Biochemist: The target is a tail protein from metagenomes: MPGETDQVKWRGVRPIYGIRGVWPAIDAVRVEAWKSAVGVAIETIYTVPANKKLFIASCFISSRLSANAACYGQVIVTDSGAVVKVYPYIHEYEIAGQMATGMYYMPALEAEAGWLVKVKSSHADLIATGIIHGWLEDA

The starting nanobody, numbered sequentially, is: QVQLQESGGGLVEAGGSLRLSCLGSGLTPNIFALGWFRQAPGKEREFVASIIWRDDSTNYADSVKGRFTISRDNAKNTVYLQMSSLKPEDTAVYYCAGDPLYSEFVWGQGTQVTVSS

Folding the sequences together gives this model.
């Protein structure tokens, strides 16, 4: 009586030898997460659950700079000891205003169980909102 | 490994001046800025001033504009905070902070500044 359990066969495949992150596994869980870093600050967007691996398909920064200033917003991925492992995205700013910028990844970027995805804002006049989209699979 | 060492804190009378120093070691080519934060008892750490390593542009919290000046000595990897017209409200532990690209912020141990009335 396997009918509905066959959904695994219809959702995802890995068409490239030995490479995860091209398509979600059949039982992958979608992730969409965001967090704002206000001023000179770093904030956690997402913590990868135990026994899972996060695949980051896209990473964007939505920003507001209230006065002209050389600055940046950045998304980094650290382990639980705050050691940076992956650097998904950085954008530099100078002119006051609002914008959204980012990247898509093929294959998706990988983050291990217990790792933290964070957004960093480098200037008192900057608000940087880090936004990720992807999925979880078993580690 | 980036390490920051503050010095120059102490006791000073209101209206007085004090100069803090921050010596950086292990600074990487990707350092974006060095600066200062402060934390008074029972309050959250707040931004004071920063200097952008690329072009020496400076940024100040509104509460210190016109009274504090941040500067650096490239030859010594040292950043200075010249504080003048000090007020009792400036009493805090002052932390040097580093902002390396692609990394967490780096913090010094702090130096106490006490402004007596």
């Amino acid at each position: 009586m396997p009918g509905e359990t066959d959904q695994v066969k219809w959702r995802g495949v890995r068409p490239i030898y030995g490479i995860r992150g091209v398509w979600p596994a059949i039982d992958a869980v979608r992730v969409e997460a965001w967090k704002s870093a206000v001023g000179v600050a770093i904030e956690t967007i997402y913590t990868v659950p135990a026994n899972k691996k996060l695949f980051i398909a896209s990473c964007f920064i939505s920003s507001r700079l209230s006065a002209n200033a050389a600055c940046y917003g950045q998304v980094i991925v650290t382990d639980s000891g705050a050691v940076v492992k992956v650097y998904p995205y950085i954008h530099e700013y100078e002119i006051a205003g609002q914008m959204a910028t980012g990247m898509y990844y093929m294959p998706a970027l990988e983050a291990e169980a217990g790792w933290l995805v964070k957004v960093k804002s480098s200037h008192a006049d900057l608000i940087a909102t880090g936004i990720i989209h992807g999925w979880l699979e078993d580690a | 490994q980036v390490q920051l060492q503050e010095s120059g804190g102490g006791l000073v009378e209101a209206g007085g001046s004090l100069r803090l120093s921050c010596l950086g070691s292990g600074l990487t080519p990707n350092i974006f800025a060095l600066g200062w934060f402060r934390q008074a008892p029972g309050k959250e750490r707040e931004f004071v001033a920063s200097i952008i390593w690329r072009d020496d542009s400076t940024n100040y919290a509104d509460s210190v504009k016109g009274r504090f000046t941040i500067s650096r000595d490239n030859a010594k990897n040292t950043v200075y905070l010249q504080m003048s017209s000090l007020k009792p409200e400036d009493t805090a532990v002052y932390y040097c902070a580093g902002d390396p690209l692609y990394s967490e912020f780096v913090w010094g141990q702090g130096t106490q500044v006490t402004v007596s009335s």

Structural biologist: All structures and binding effects here are computed, not measured.

Biochemist: In the model, does F32R+D99E+S103A+F105I tighten or loosen the complex?

Structural biologist: It loosens it greatly, leaving no reliable pose. In the starting binder, CDR1's Phe32 rests against the target's Cys71, Tyr72 and Ser122. In CDR3, Asp99 hydrogen-bonds to Tyr72 and salt-bridges to Lys120, residue 103 makes a backbone hydrogen bond to Lys120, and Phe105 covers Val40, Ala41, Ile42 and Lys120. No single mutation can be blamed.

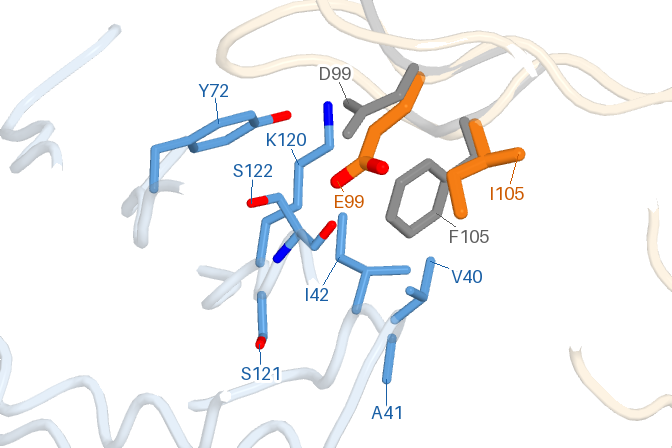
F105I and D99E laid onto the earlier pose near Val40, Ile42, Tyr72 and Lys120, with old side chains gray, new ones orange and target residues blue. Dashes in these pictures mark polar contacts in a single prediction; the description keeps to bonds found in a majority of the models.

Biochemist: Give me a call on I52V+D99N+Y102L+F105M: keep, cut, or indifferent?

Structural biologist: Cut; predicted binding is far worse, with no dependable pose. The binder's Ile52, in CDR2, only grazes the target's Ala70, but its Tyr102, in CDR3, lies against Tyr87 and Ile90 and bonds to Gln74 through the backbone. Losing two aromatic rings and Asp99's charge could all contribute.

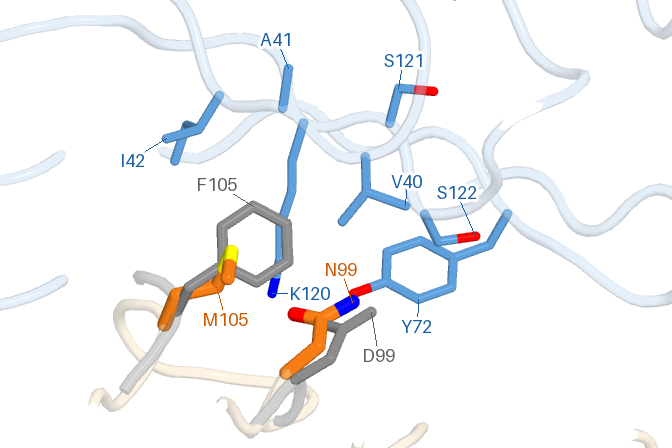
D99N and F105M laid onto the earlier pose near Val40, Ile42, Tyr72 and Lys120.

Biochemist: Is S103P a neutral change as far as binding goes?

Structural biologist: No, it's predicted to be highly detrimental, and no convincing pose emerges. Proline lacks an amide hydrogen and restricts the backbone, so it may be incompatible with Ser103's main-chain bond to the target's Lys120.

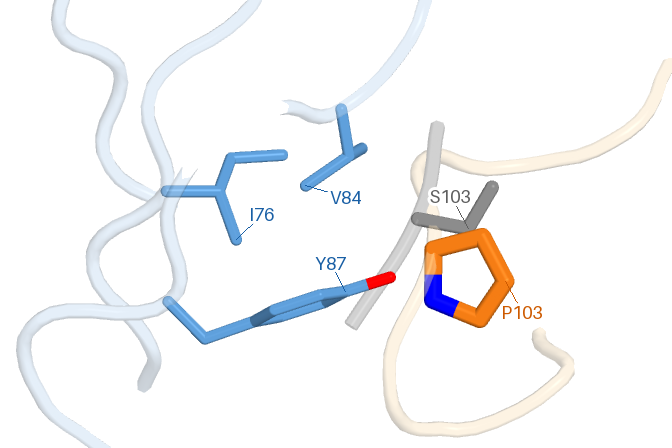
S103P with target residues Ile76, Val84 and Tyr87.

Biochemist: Does N59F improve predicted binding, or is it a liability?

Structural biologist: Neither; it's about neutral, so we leave it out. Asn59, in the binder's CDR2, touches the target's His123. Phenylalanine also reaches Val40 and Ala124, but that extra nonpolar contact apparently buys little.

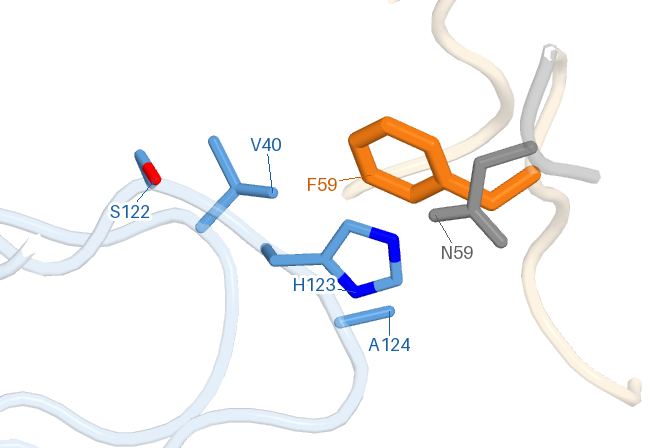
N59F with target residues Val40, His123 and Ala124.

Biochemist: Does N59K tighten or loosen the modelled complex?

Structural biologist: It tightens it, giving the best design so far. Lysine retains the His123 contact, adds Ala124 and forms a salt bridge with Asp125 in that target loop. Since phenylalanine's bulk doesn't help, the charge pairing is the likely benefit.

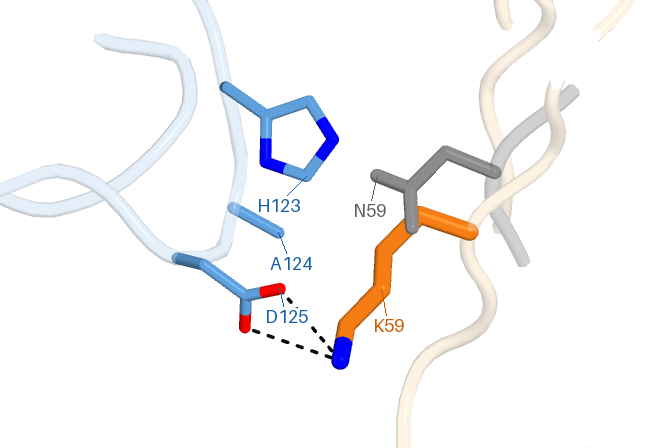
N59K with target residues His123, Ala124 and Asp125.

Biochemist: With Lys59 in place, what's your call on D99G?

Structural biologist: Cut; predicted binding falls sharply. The binder adopts a different pose, in which Gly99 merely brushes the target's Trp23. The hydrogen bond and packing with Tyr72 and the salt bridge to Lys120 all vanish, suggesting that Asp99 anchors the loop.

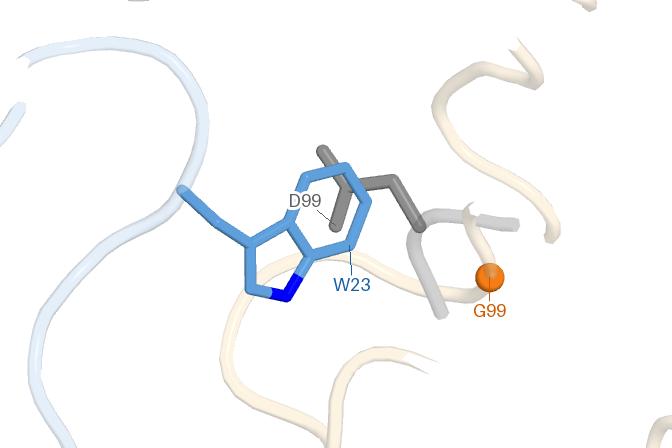
D99G near target Trp23, with the old binder laid onto the new pose.

Biochemist: Is Y102H neutral for binding?

Structural biologist: No, it's predicted to be beneficial, and joins Lys59 in the best design so far. Histidine keeps the backbone bond to the target's Gln74 and the packing on Tyr87, loses Ile90, and adds a side-chain hydrogen bond to Gln74. A smaller ring with polar nitrogens seems to suit that neighboring amide.

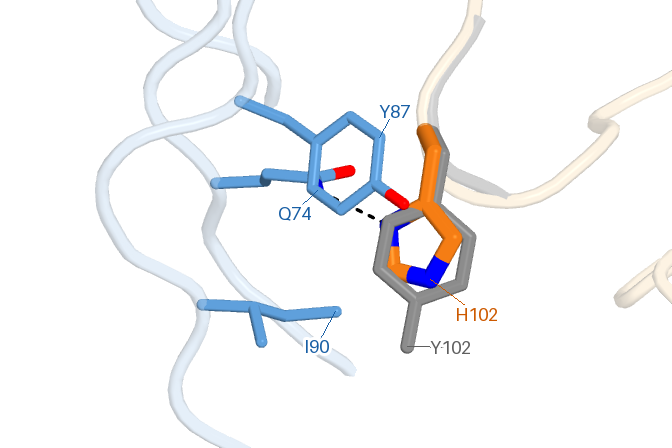
Y102H with target residues Gln74, Tyr87 and Ile90.

Biochemist: Does P100D improve binding, or is it a liability?

Structural biologist: It's a major predicted liability. This CDR3 position keeps its backbone bond to the target's Lys120, but its neighbors rearrange. The binder's His102 gives up its bonds to Gln74 for a backbone bond to Tyr87, Leu101's backbone takes over Gln74, and Glu104 meets Ile42. Proline's rigidity probably holds the loop in a more favorable shape.

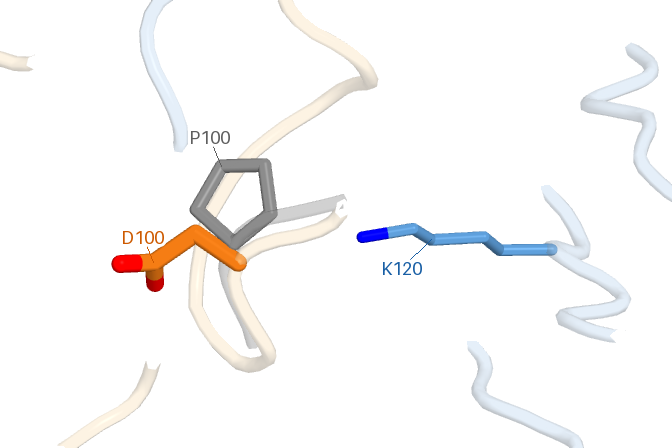
P100D with target residue Lys120.

Biochemist: Does F105I alone tighten or loosen the computed complex?

Structural biologist: It loosens it. Isoleucine still covers the target's Val40, Ala41 and Ile42, but no longer reaches Lys120. The longer, flat phenyl ring seems better able to span both that nonpolar patch and the lysine.

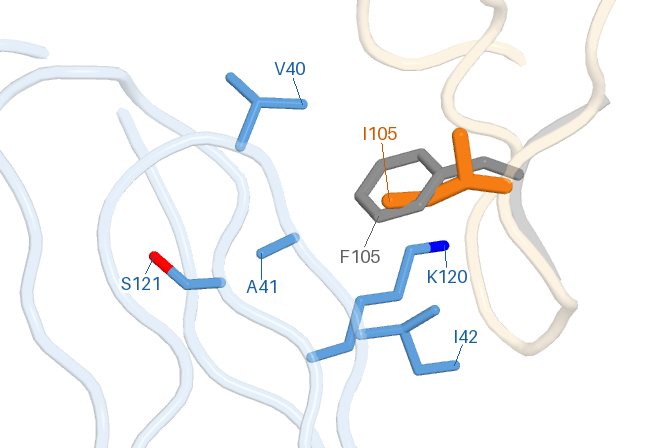
F105I with target residues Val40, Ala41, Ile42 and Lys120.

Biochemist: Keep, cut, or indifferent on S103G?

Structural biologist: Cut; predicted binding worsens. The backbone bond to the target's Lys120 survives, so the contacts don't explain it. Glycine may make the loop too flexible.

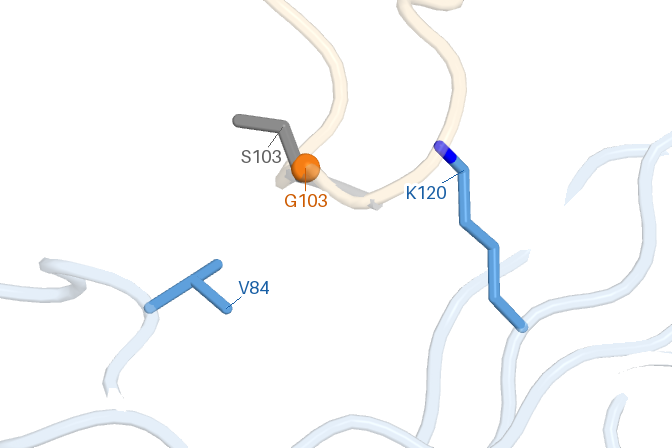
S103G with target residues Val84 and Lys120.

Biochemist: Is F32Y+D99A+L101H+F105W a neutral change?

Structural biologist: No, the prediction is far worse, without a trustworthy pose. The binder's Phe32, Asp99 and CDR3 residue Leu101 all contact the target's Tyr72, and all change while the ring at 105 grows. Losing Asp99's carboxylate is a plausible cause, given D99G, but this step doesn't isolate it.

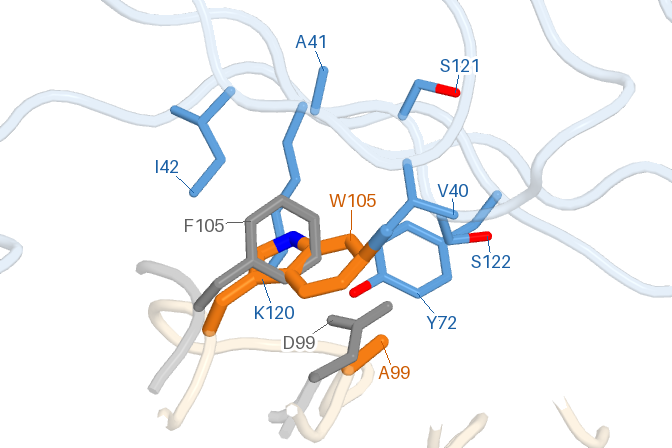
F105W and D99A with target residues Val40, Ile42, Tyr72 and Lys120.

Biochemist: Is E104D an improvement or a liability?

Structural biologist: A liability, in the model. Glu104, in the binder's CDR3, salt-bridges to the target's Lys118 while lying against it, Thr78 and Ala82. Aspartate preserves the bridge but loses that packing, so length appears to matter alongside charge.

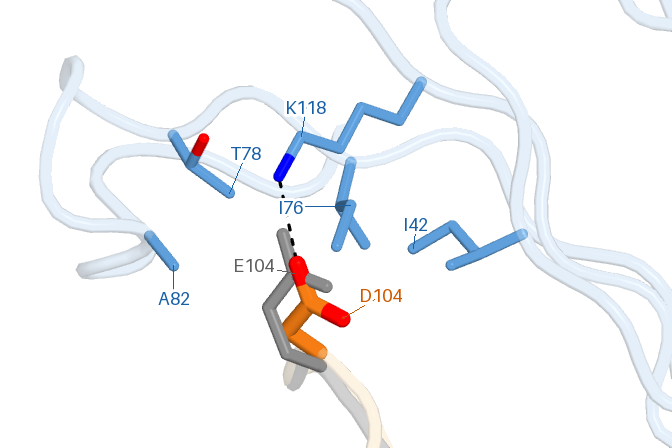
E104D with target residues Thr78, Ala82 and Lys118.

Biochemist: Does L101I tighten or loosen the modelled complex?

Structural biologist: Neither; it's essentially unchanged, and leucine stays. Both isomers rest against the target's Tyr72, which seems indifferent to where the side chain branches.

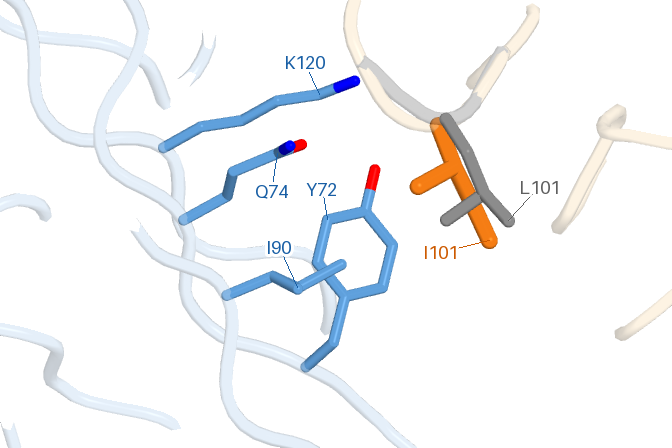
L101I with target residues Tyr72, Gln74 and Ile90.

Biochemist: What's your call on K59N?

Structural biologist: Cut; predicted binding worsens. Going back to asparagine leaves only the contact with the target's His123, giving up Ala124 and the Asp125 salt bridge. That supports lysine's value with His102 present too.

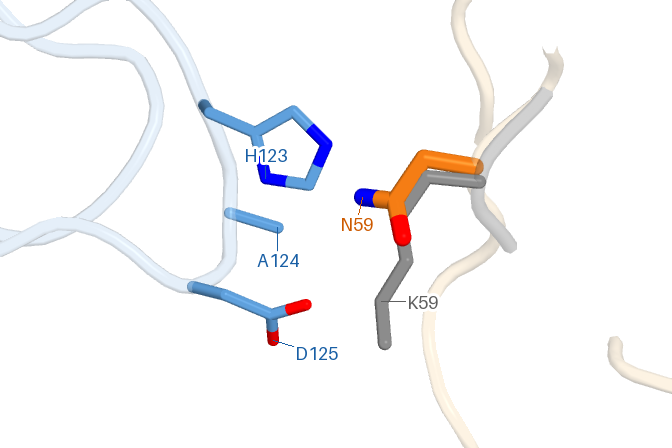
K59N with target residues His123, Ala124 and Asp125.

Biochemist: Is S103T neutral as far as binding goes?

Structural biologist: No, it's computed to be severely detrimental, with no credible pose. Threonine keeps serine's hydroxyl but branches at the beta carbon, which might crowd the site or distort the backbone that bonds to the target's Lys120.

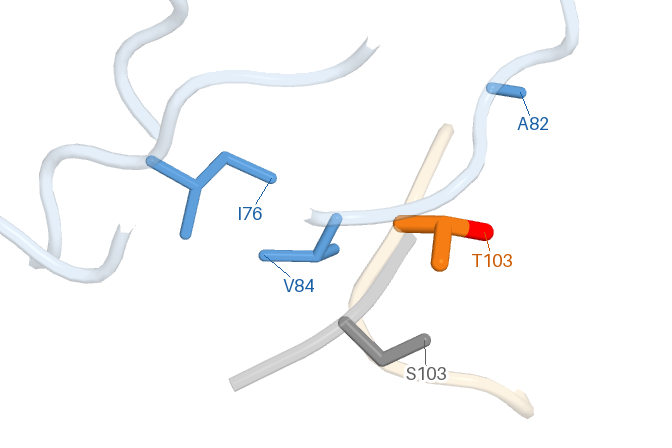
S103T with target residues Ile76, Ala82 and Val84.

Biochemist: Does L101Q improve predicted binding, or is it a liability?

Structural biologist: Neither; it's roughly neutral and isn't carried forward. Glutamine maintains the contact with the target's Tyr72 and adds Ile90, so this position apparently tolerates a polar side chain too.

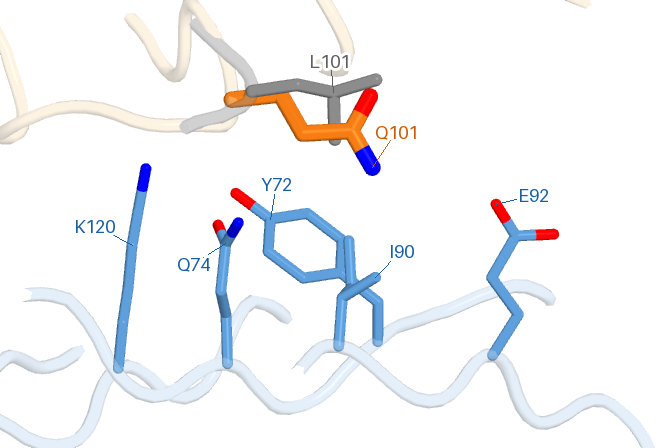
L101Q with target residues Tyr72, Gln74 and Ile90.

Biochemist: In the model, does W53L+D55N+L101P+S103D tighten or loosen the complex?

Structural biologist: It tightens it, and the whole set is kept. Binder positions 53 and 55, in CDR2, have no lasting target contact before or after. Pro101 still meets the target's Tyr72, and Asp103 retains the backbone bond to Lys120. Elsewhere, the binder's Ile52 settles against Ala70 and His102 gains contact with Ile90. Proline may stiffen the loop, and aspartate may suit the nearby lysine's charge, but no mutation can take individual credit.

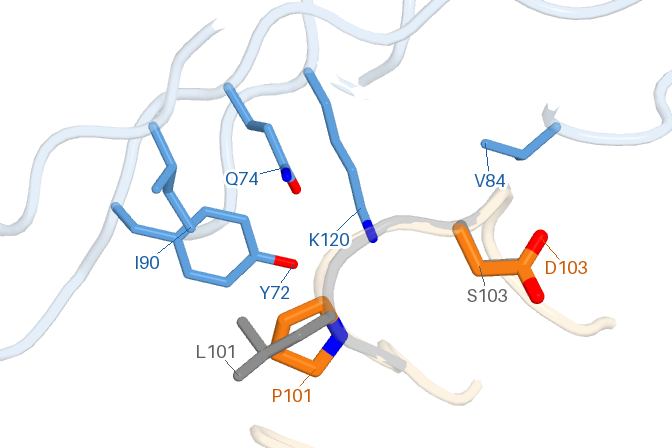
S103D and L101P with target residues Tyr72, Val84, Ile90 and Lys120.

Biochemist: Which design is best overall?

Structural biologist: That one, carrying W53L+D55N+N59K+L101P+Y102H+S103D. It is predicted to bind far better than the start, with a confidently modelled interface: QVQLQESGGGLVEAGGSLRLSCLGSGLTPNIFALGWFRQAPGKEREFVASIILRNDSTKYADSVKGRFTISRDNAKNTVYLQMSSLKPEDTAVYYCAGDPPHDEFVWGQGTQVTVSS

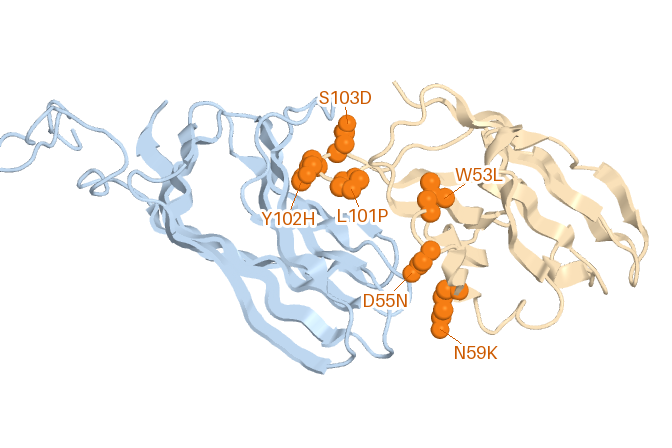
The whole final complex, with the target pale blue, the binder pale orange and side chains that differ from the start as orange spheres.

Biochemist: So what does this target want from a binder?

Structural biologist: The predictions favor a well-shaped CDR3 laid against the target's strands. On the binder, that means Asp99 to engage Tyr72 and Lys120, Pro100 to hold the backbone, and histidine at 102 to hydrogen-bond with Gln74 beside Tyr87 and Ile90. They favor glutamate's reach at 104, paired with Lys118, and phenylalanine at 105, spanning Val40 through Ile42 and Lys120. Position 101 is permissive, while 103 accepts serine or, in the final combination, aspartate.

Outside CDR3, they favor lysine at 59, facing the target's Asp125. The binder's Phe32 sits against Tyr72, and its framework residues Phe37 and Phe47 against Val40, though none is tested alone.

They argue against stripping Asp99's side chain, putting aspartate at 100, shortening 104 or 105, and placing proline, threonine or glycine at 103. Extra contact alone, as with Phe59 or Gln101, brings no clear predicted gain.